# Fitting a helical minibinder to the loops of a cupredoxin domain

A surface that mixes small nonpolar side chains, exposed backbone and acidic groups poses a chemical problem: a binder must cover the greasy parts without stripping water from polar groups it cannot then satisfy. The target here, a cupredoxin domain-containing protein from Actinomycetota, presented such a surface, built from loops and neighboring strands. All structures and binding outcomes below came from computational prediction, and none was measured.

Target sequence: MRKTALLALTAASLALAGCGGGDDGGDAPAASGGANIEVEAGDLYFDPESLSASAGEVSVTVNNVGAAEHDFVIEELGDEVVVHAEPGETATGTVTLEAGTYTFYCSVPGHRTTMEGTLEVS

Starting minibinder, 91 residues: SLAIRRLARREWGKARKILHRRFARLRKAVIRKKPEKLEEMEGYKQAAEEINDLALEKAKKAKSKREVRQMARNFLKQLRRAIKKFIRQLN

Backbone model:
């Protein structure tokens, strides 16, 4: 279909890619995280509540759009505080993570009840 | 301005009344379904009340009445969403 498809007659190599899915790379679908994750924190919420990252050094950015302070704490690392964000602040911290499932939450008193989520590291 | 601060106090006064009613209903649900979460619910309520006060102080600094009304709508939307999430945790 492309004008540069003059090599289309050697279709054996082009047919190799023949599905309509295009370039899906063959990687696991849905691995939405990388070395960087971003989360919005507001008045008693995190969005999203499900995060994904690659193992290794992970950069966590919290965009605090609420009226209160918030933090991003990982329970399985001995309640390590990765990021603290003042009202209206976008703050970034780093943490080194092995593959596994982690719980993140806000440790400000009373916030955790609805400010908790899951971080899948692979 | 004085007009903006008066509007902000009115809007967040309404929000506090809504919060009070919703937590009264939430308390009944907690007692019925998961009474062991009652202390957690009281701490969550206190956090929501503190946030209401902080949001009011932020709204007093708004640049217009339109902004105050938008901030109040957003605040109530998020508060309702948050309380609904807690209710779902009781199931």
């Amino acid at each position: 279909m492309r004008k540069t498809a003059l090599l289309a007659l050697t279709a054996a190599s082009l047919a190799l890619a023949g599905c309509g899915g295009g370039d899906d790379g063959g990687d696991a679908p849905a691995a939405s995280g990388g070395a960087n994750i971003e989360v919005e924190a507001g008045d008693l919420y995190f969005d999203p509540e499900s995060l994904s990252a690659s193992a290794g050094e992970v950069s966590v950015t919290v965009n605090n759009v609420g009226a209160a302070e918030h933090d991003f704490v990982i329970e399985e690392l001995g309640d390590e505080v990765v990021v603290h964000a003042e009202p209206g602040e976008t703050a970034t911290g780093t943490v080194t993570l092995e593959a596994g499932t982690y719980t993140f939450y806000c440790s400000v008193p009373g916030h955790r009840t609805t400010m908790e989520g899951t971080l899948e590291v692979s | 301005s004085l007009a903006i601060r008066r509007l902000a106090r009115r809007e967040w006064g309404k929000a506090r009344k809504i919060l009070h009613r919703r937590f009264a209903r939430l308390r009944k649900a907690v007692i019925r379904k998961k009474p062991e979460k009652l202390e957690e619910m009281e701490g969550y309520k206190q956090a929501a009340e503190e946030i209401n006060d902080l949001a009011l102080e932020k709204a007093k600094k708004a640049k217009s009445k339109r902004e105050v009304r938008q901030m109040a709508r957003n605040f109530l939307k998020q508060l309702r969403r948050a309380i609904k999430k807690f209710i779902r945790q009781l199931n």

The binder met the target with its second and third helices. Helix 2 lay across the target's Leu44, Ala67, Ala68 and Gly110, helix 3 passed over Tyr45, and both reached Asp43, Thr113 and Thr114. Each candidate carried one replacement and was compared with the baseline, the best design up to that point.

## Helix 3 over the target's Tyr45

The first candidate, K85I, was a better predicted binder than the starting design. The binder's Lys85 had formed a salt bridge with the target's Glu49 and a hydrogen bond to the backbone of Thr114. Isoleucine gave up both, but stayed against Thr114 and reached the ring of Tyr45. Meanwhile the binder's Gln78 gained hydrogen bonds to the backbone of the target's Asp43 and Val65, and its Arg81 settled against Tyr45, although its Leu54 left Ala67. Nonpolar contact and better seating of the helix probably outweighed the lost ion pair. K85I entered the baseline.

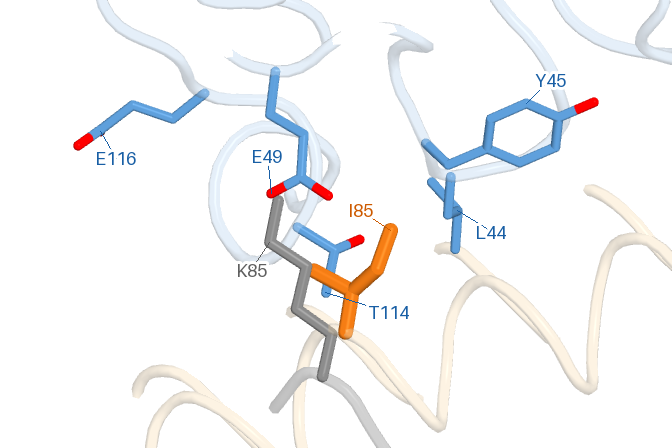
K85I near the target's Tyr45, Glu49 and Thr114, with the old side chain in gray, the new one in orange and target residues in blue. Only one of the repeated predictions is pictured each time, with dashes for its possible hydrogen bonds; the text follows the consensus of the predictions, so the two can differ.

With Q78R, predicted binding was weaker. Arginine kept the contact with the target's Tyr45 and made a salt bridge with Asp43, but lost glutamine's hydrogen bonds to the backbone of Asp43 and Val65. The charge pair apparently could not make up for an amide that fitted the main chain, and Gln78 stayed.

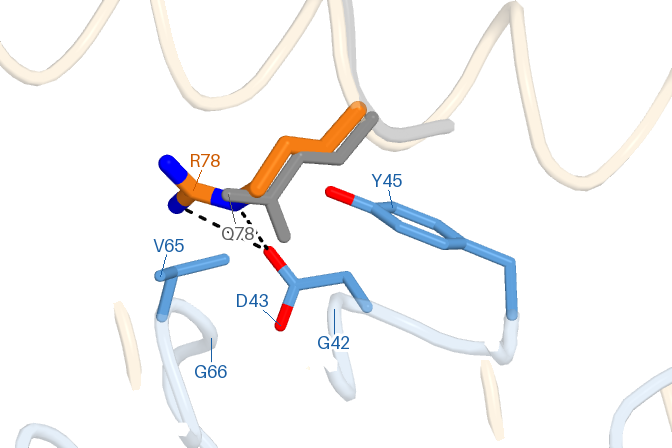
Q78R beside the target's Asp43, Tyr45 and Val65.

## Helix 1 and the edge of helix 2

H20K ranked about level with the baseline and was not kept. Neither histidine nor lysine at this helix 1 position held a lasting contact with the target, so the added charge had no partner there.

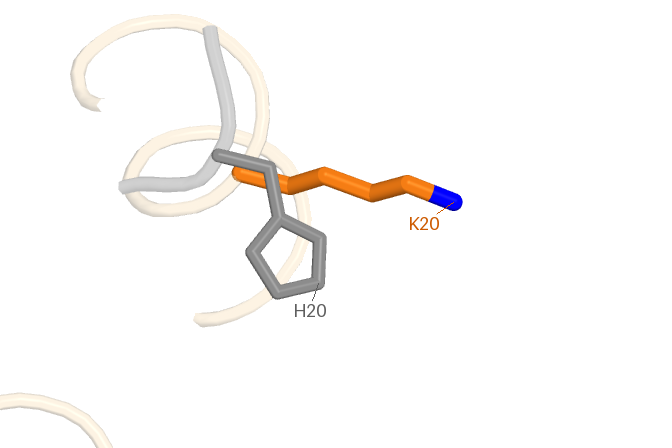
H20K, with no target residue near enough to draw.

L54I also left the ranking essentially unchanged. On helix 2, leucine had touched the target's Ala68, whereas isoleucine touched Ala67. One small nonpolar contact seems to have been traded for an equivalent one, and Leu54 remained.

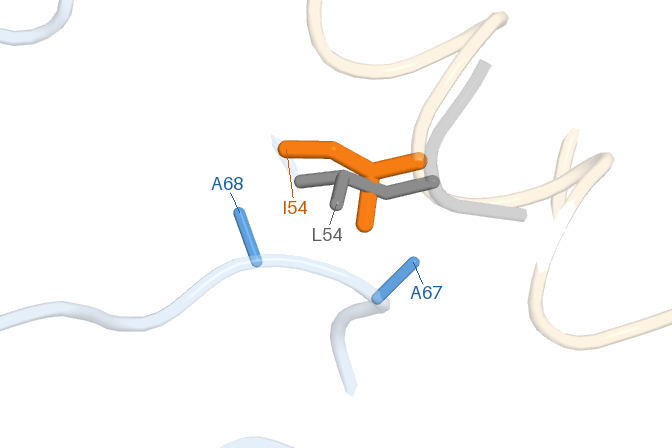
L54I next to the target's Ala67 and Ala68.

## The face of helix 3 at the target's Leu44

A82K came out far behind in the prediction. The binder's Ala82 had rested on the target's Leu44. Lysine instead stretched to Tyr45 and Thr114, bonding to the Thr114 backbone and pairing with Glu49, and helix 2 picked up contacts at Gly66 and Ala67. However, the binder's Gln78 lost its backbone hydrogen bonds and its Arg81 left Tyr45. The long side chain probably forced helix 3 out of its seat.

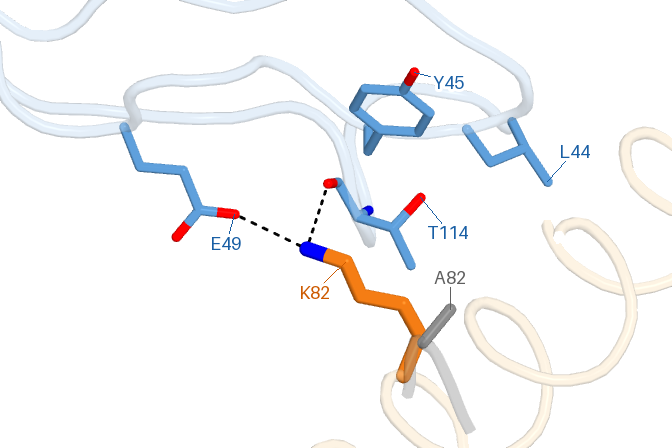
A82K with the target's Leu44, Tyr45, Glu49 and Thr114, the old binder laid onto the new pose.

A82L likewise ranked much lower. Leucine preserved the contact with the target's Leu44 and added Thr114, yet the backbone bonds of the binder's Gln78 vanished again, and its Glu40 no longer lay against Thr113. Since a charged and a nonpolar replacement disrupted the same bonds, size was the likely problem. Ala82 was retained.

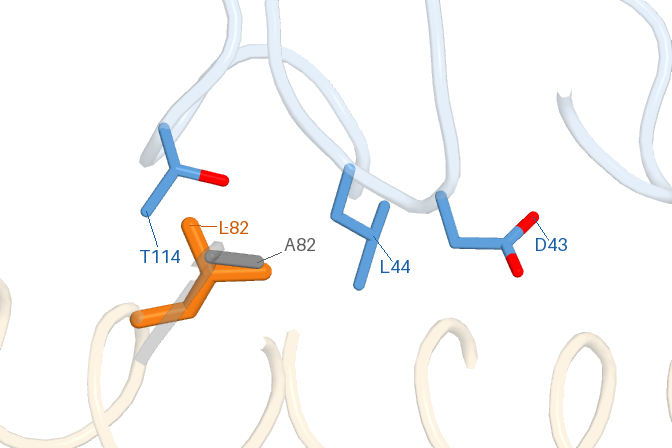
A82L among the target's Asp43, Leu44 and Thr114.

## The rim and outlying positions

Predicted binding was stronger with K58L. Lys58, on helix 2, had made no persistent contact with the target, while leucine lay against the target's Ala67, with the other contacts unchanged. An alanine methyl group offers nothing to a charge but suits a hydrocarbon side chain, so the gain plausibly came from extending the nonpolar patch. The baseline now carried K85I+K58L.

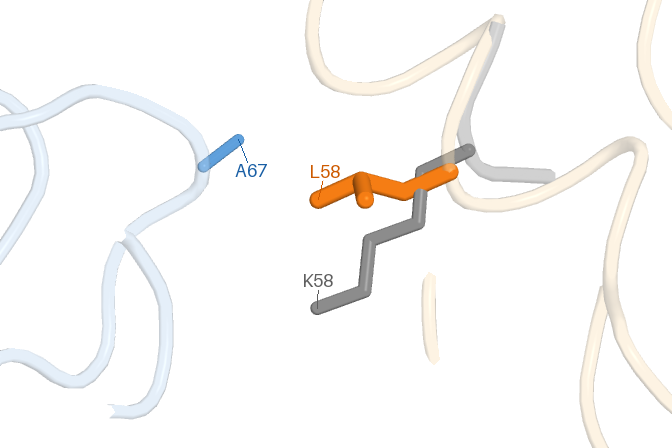
K58L alongside the target's Ala67.

K84Q made no appreciable difference to the ranking. Although position 84 belonged to helix 3, neither lysine nor glutamine engaged the target from there, and the replacement was left out.

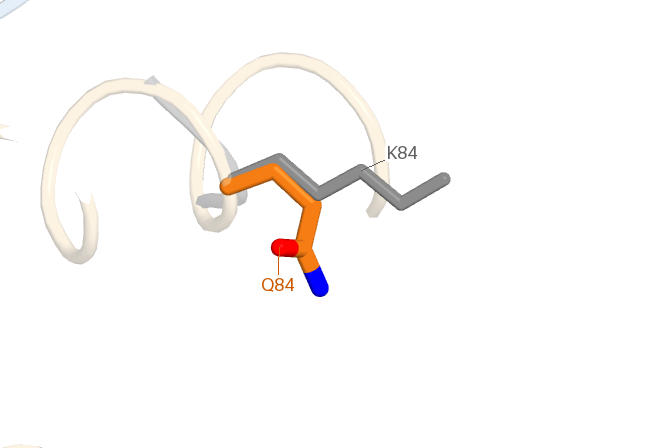
K84Q, with no target residue within drawing range.

K14R was a far poorer predicted binder, and Lys14 stayed. Neither side chain at this helix 1 position was in regular contact with the target. Elsewhere, hydrogen bonds from the binder's Tyr44 to Thr114 and from its Gln78 to the Asp43 backbone disappeared, and its Arg81 fitted less closely against the target's Asp47, while its Phe75 gained contact with Asp43. These shifts did not explain how so mild and remote a change had such a large effect.

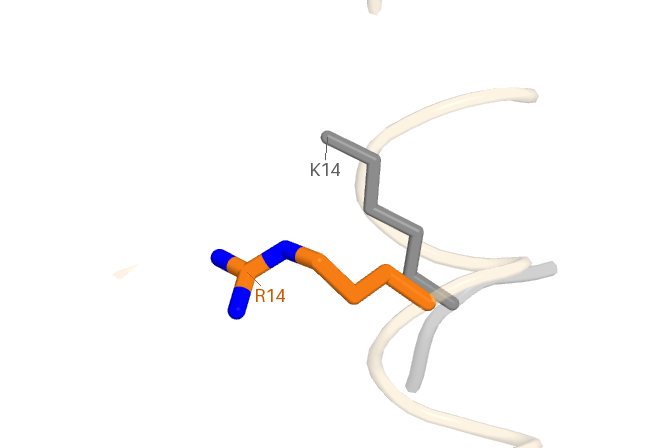
K14R, with no target residue close enough to show.

## The middle of the interface and its flanks

Y44L ranked much the same as the baseline. The binder's Tyr44 had touched the target's Leu44, Thr113 and Thr114, with a hydrogen bond to Thr114. Leucine kept only the nonpolar contacts with the target's Leu44 and Thr114. The binder's Glu40 also let go of Thr113, while its Ala47 gained contact with the target's Leu44. Nonpolar coverage seemed to matter more here than the hydrogen bonds, but with no advantage to leucine, tyrosine was kept.

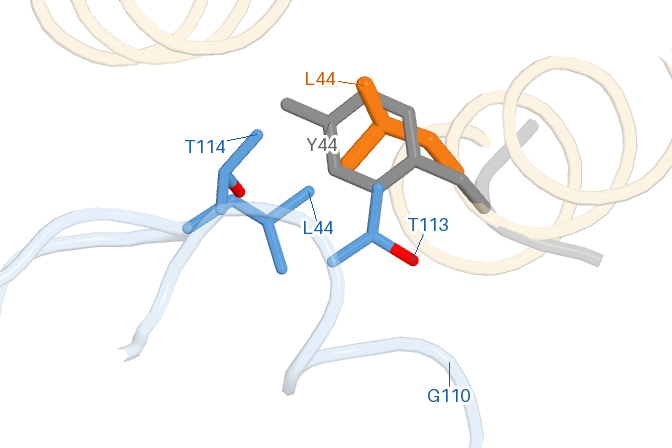
Y44L facing the target's Leu44, Gly110, Thr113 and Thr114.

R81W ranked far worse. In the baseline, Arg81 of helix 3 lay along the target's Tyr45 and Asp47 and formed a salt bridge with the latter. With tryptophan, the prediction could not place the binder reliably, so no new contacts could be read. Losing the charge, adding a rigid ring, or both may have been responsible. Arg81 remained.

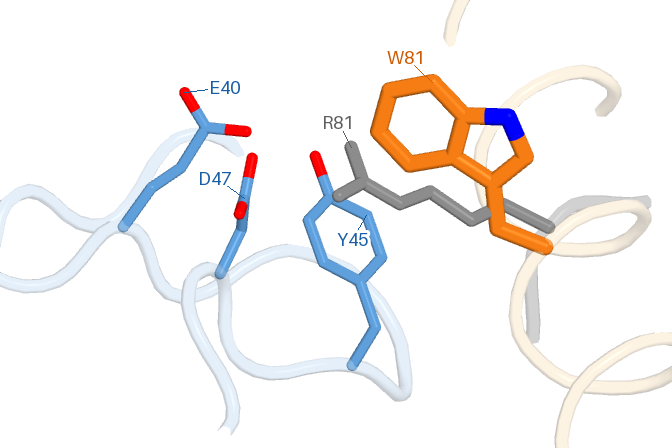
R81W near the target's Glu40, Tyr45 and Asp47, the variant laid onto the earlier design's pose.

A47L fell well behind in the prediction. The binder's Ala47, on helix 2, had sat against the target's Gly110. Leucine touched Leu44 and His111 of the target as well, and the hydrogen bond from the binder's Glu40 to Thr113 was lost. That bond had also gone in Y44L without penalty, so crowding was the more likely cause. Glycine lets a helix approach closely, leaving little room for a larger side chain. The alanine stayed.

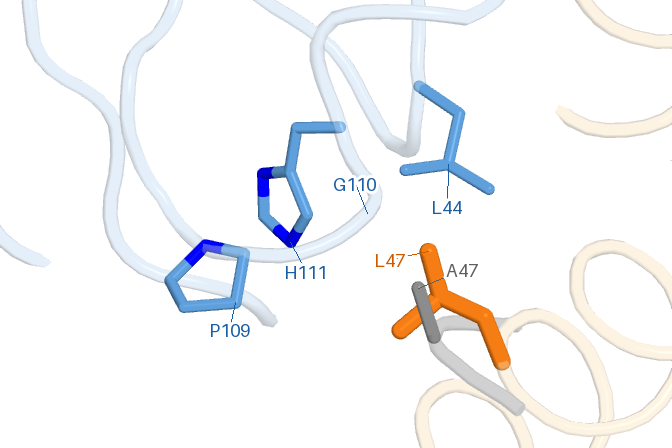
A47L against the target's Leu44, Pro109, Gly110 and His111.

## Helix 3 at the target's Asp43

Q78H was a poorer predicted binder than the baseline. Histidine hydrogen-bonded to both the backbone and the side chain of the target's Asp43, and touched Tyr45 and Val65. It lacked glutamine's bond to the Val65 backbone, however. The ring apparently could not span the two loops as the amide did, and it was not adopted.

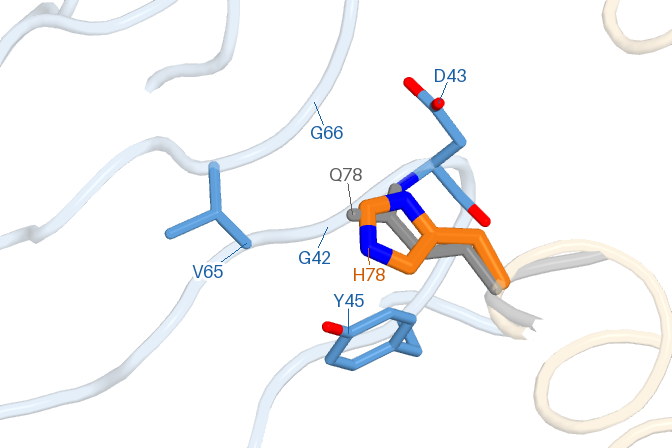
Q78H with the target's Asp43, Tyr45 and Val65, the old binder laid onto the new pose.

L79V neither rose nor fell noticeably in rank, and Leu79 was kept. Both side chains only grazed the target's Asp43. The hydrogen bonds from the binder's Glu40 to Thr113 and from its Tyr44 to Thr114 dropped out, again suggesting that they contributed little.

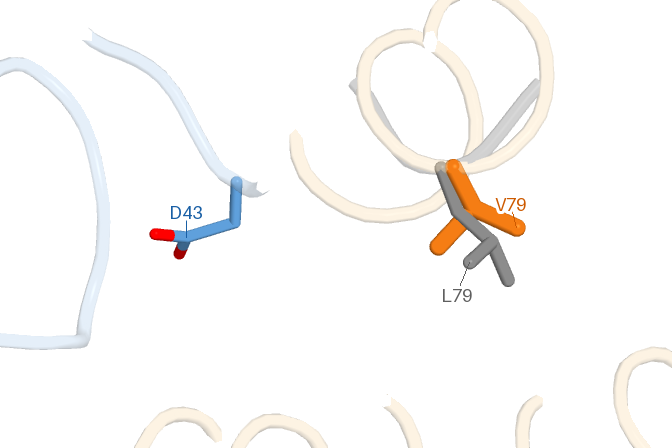
L79V near the target's Asp43.

Q78R, now tried on the baseline containing Leu58, ranked lower once more. Arginine again touched the target's Tyr45 and paired with Asp43 at the expense of the backbone bonds to Asp43 and Val65. A new contact between the binder's Phe75 and Asp43 evidently did not compensate.

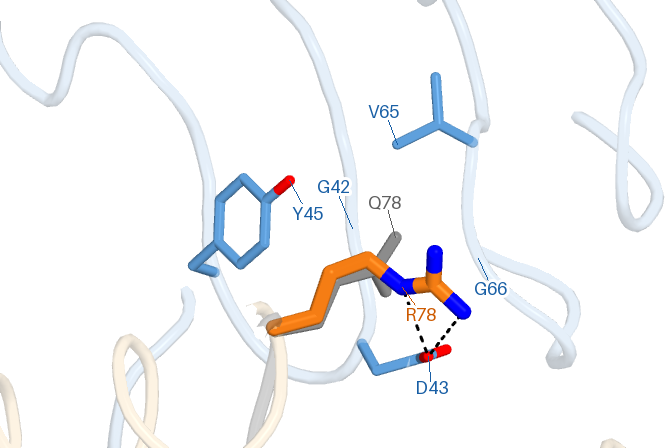
Q78R among the target's Gly42, Asp43, Tyr45 and Val65.

With Q78E, predicted binding was much weaker. Glutamate still touched the target's Tyr45, but the backbone bonds were gone, and the binder's Ile85 lost contact with that ring. Glutamate has nearly the shape of glutamine, yet its carboxylate cannot donate hydrogen bonds, and here it sat close to the negative charge of the target's Asp43. Repulsion on top of lost bonding probably explained the steep drop. Gln78 was retained.

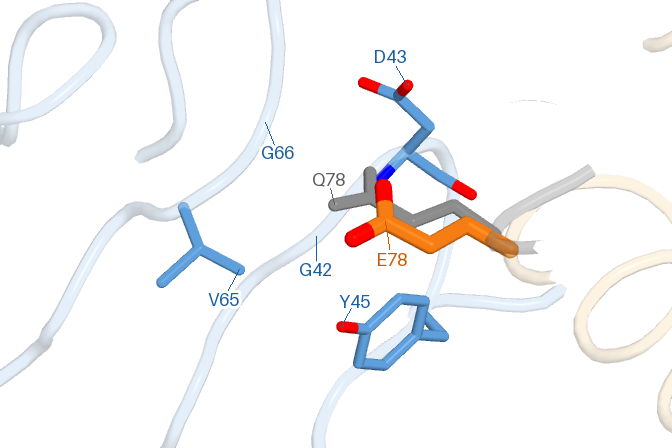
Q78E beside the target's Asp43, Tyr45 and Val65.

## The whole interface

The best design overall was K85I+K58L, which ranked higher than the starting design and had a confidently predicted interface.

Final sequence: SLAIRRLARREWGKARKILHRRFARLRKAVIRKKPEKLEEMEGYKQAAEEINDLALELAKKAKSKREVRQMARNFLKQLRRAIKIFIRQLN

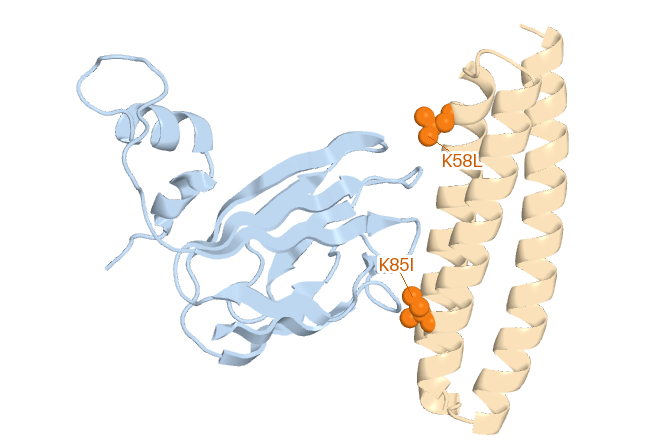
The final complex, with the target in pale blue, the binder in pale orange and the side chains changed by K85I+K58L as orange spheres.

The predictions favored a binder that covered this target's nonpolar patches with aliphatic side chains: Ile85 on the target's Tyr45 and Thr114, and Leu58 on Ala67. The binder's Ile51, Leu54 and Phe86 completed that coverage, though Ile51 and Phe86 were never varied. Binder position 54 accepted leucine or isoleucine, and position 44 accepted tyrosine or leucine. Where the helices came closest, the predictions preferred alanine, at binder position 47 against Gly110 and at position 82 against the target's Leu44.

Among polar contacts, they favored glutamine at binder position 78, whose neutral amide linked the backbone of the target's Asp43 and Val65, and arginine over tryptophan at position 81, beside Tyr45 and Asp47. The binder's Arg88 paired with Glu49 and its Gln89 bonded to the Thr113 backbone, but neither was tested.

The predictions argued against bulk at binder positions 47 and 82, a negative charge beside the target's Asp43, and salt bridges gained at the cost of backbone hydrogen bonds. They also disfavored arginine at binder position 14, for reasons the contacts left unclear.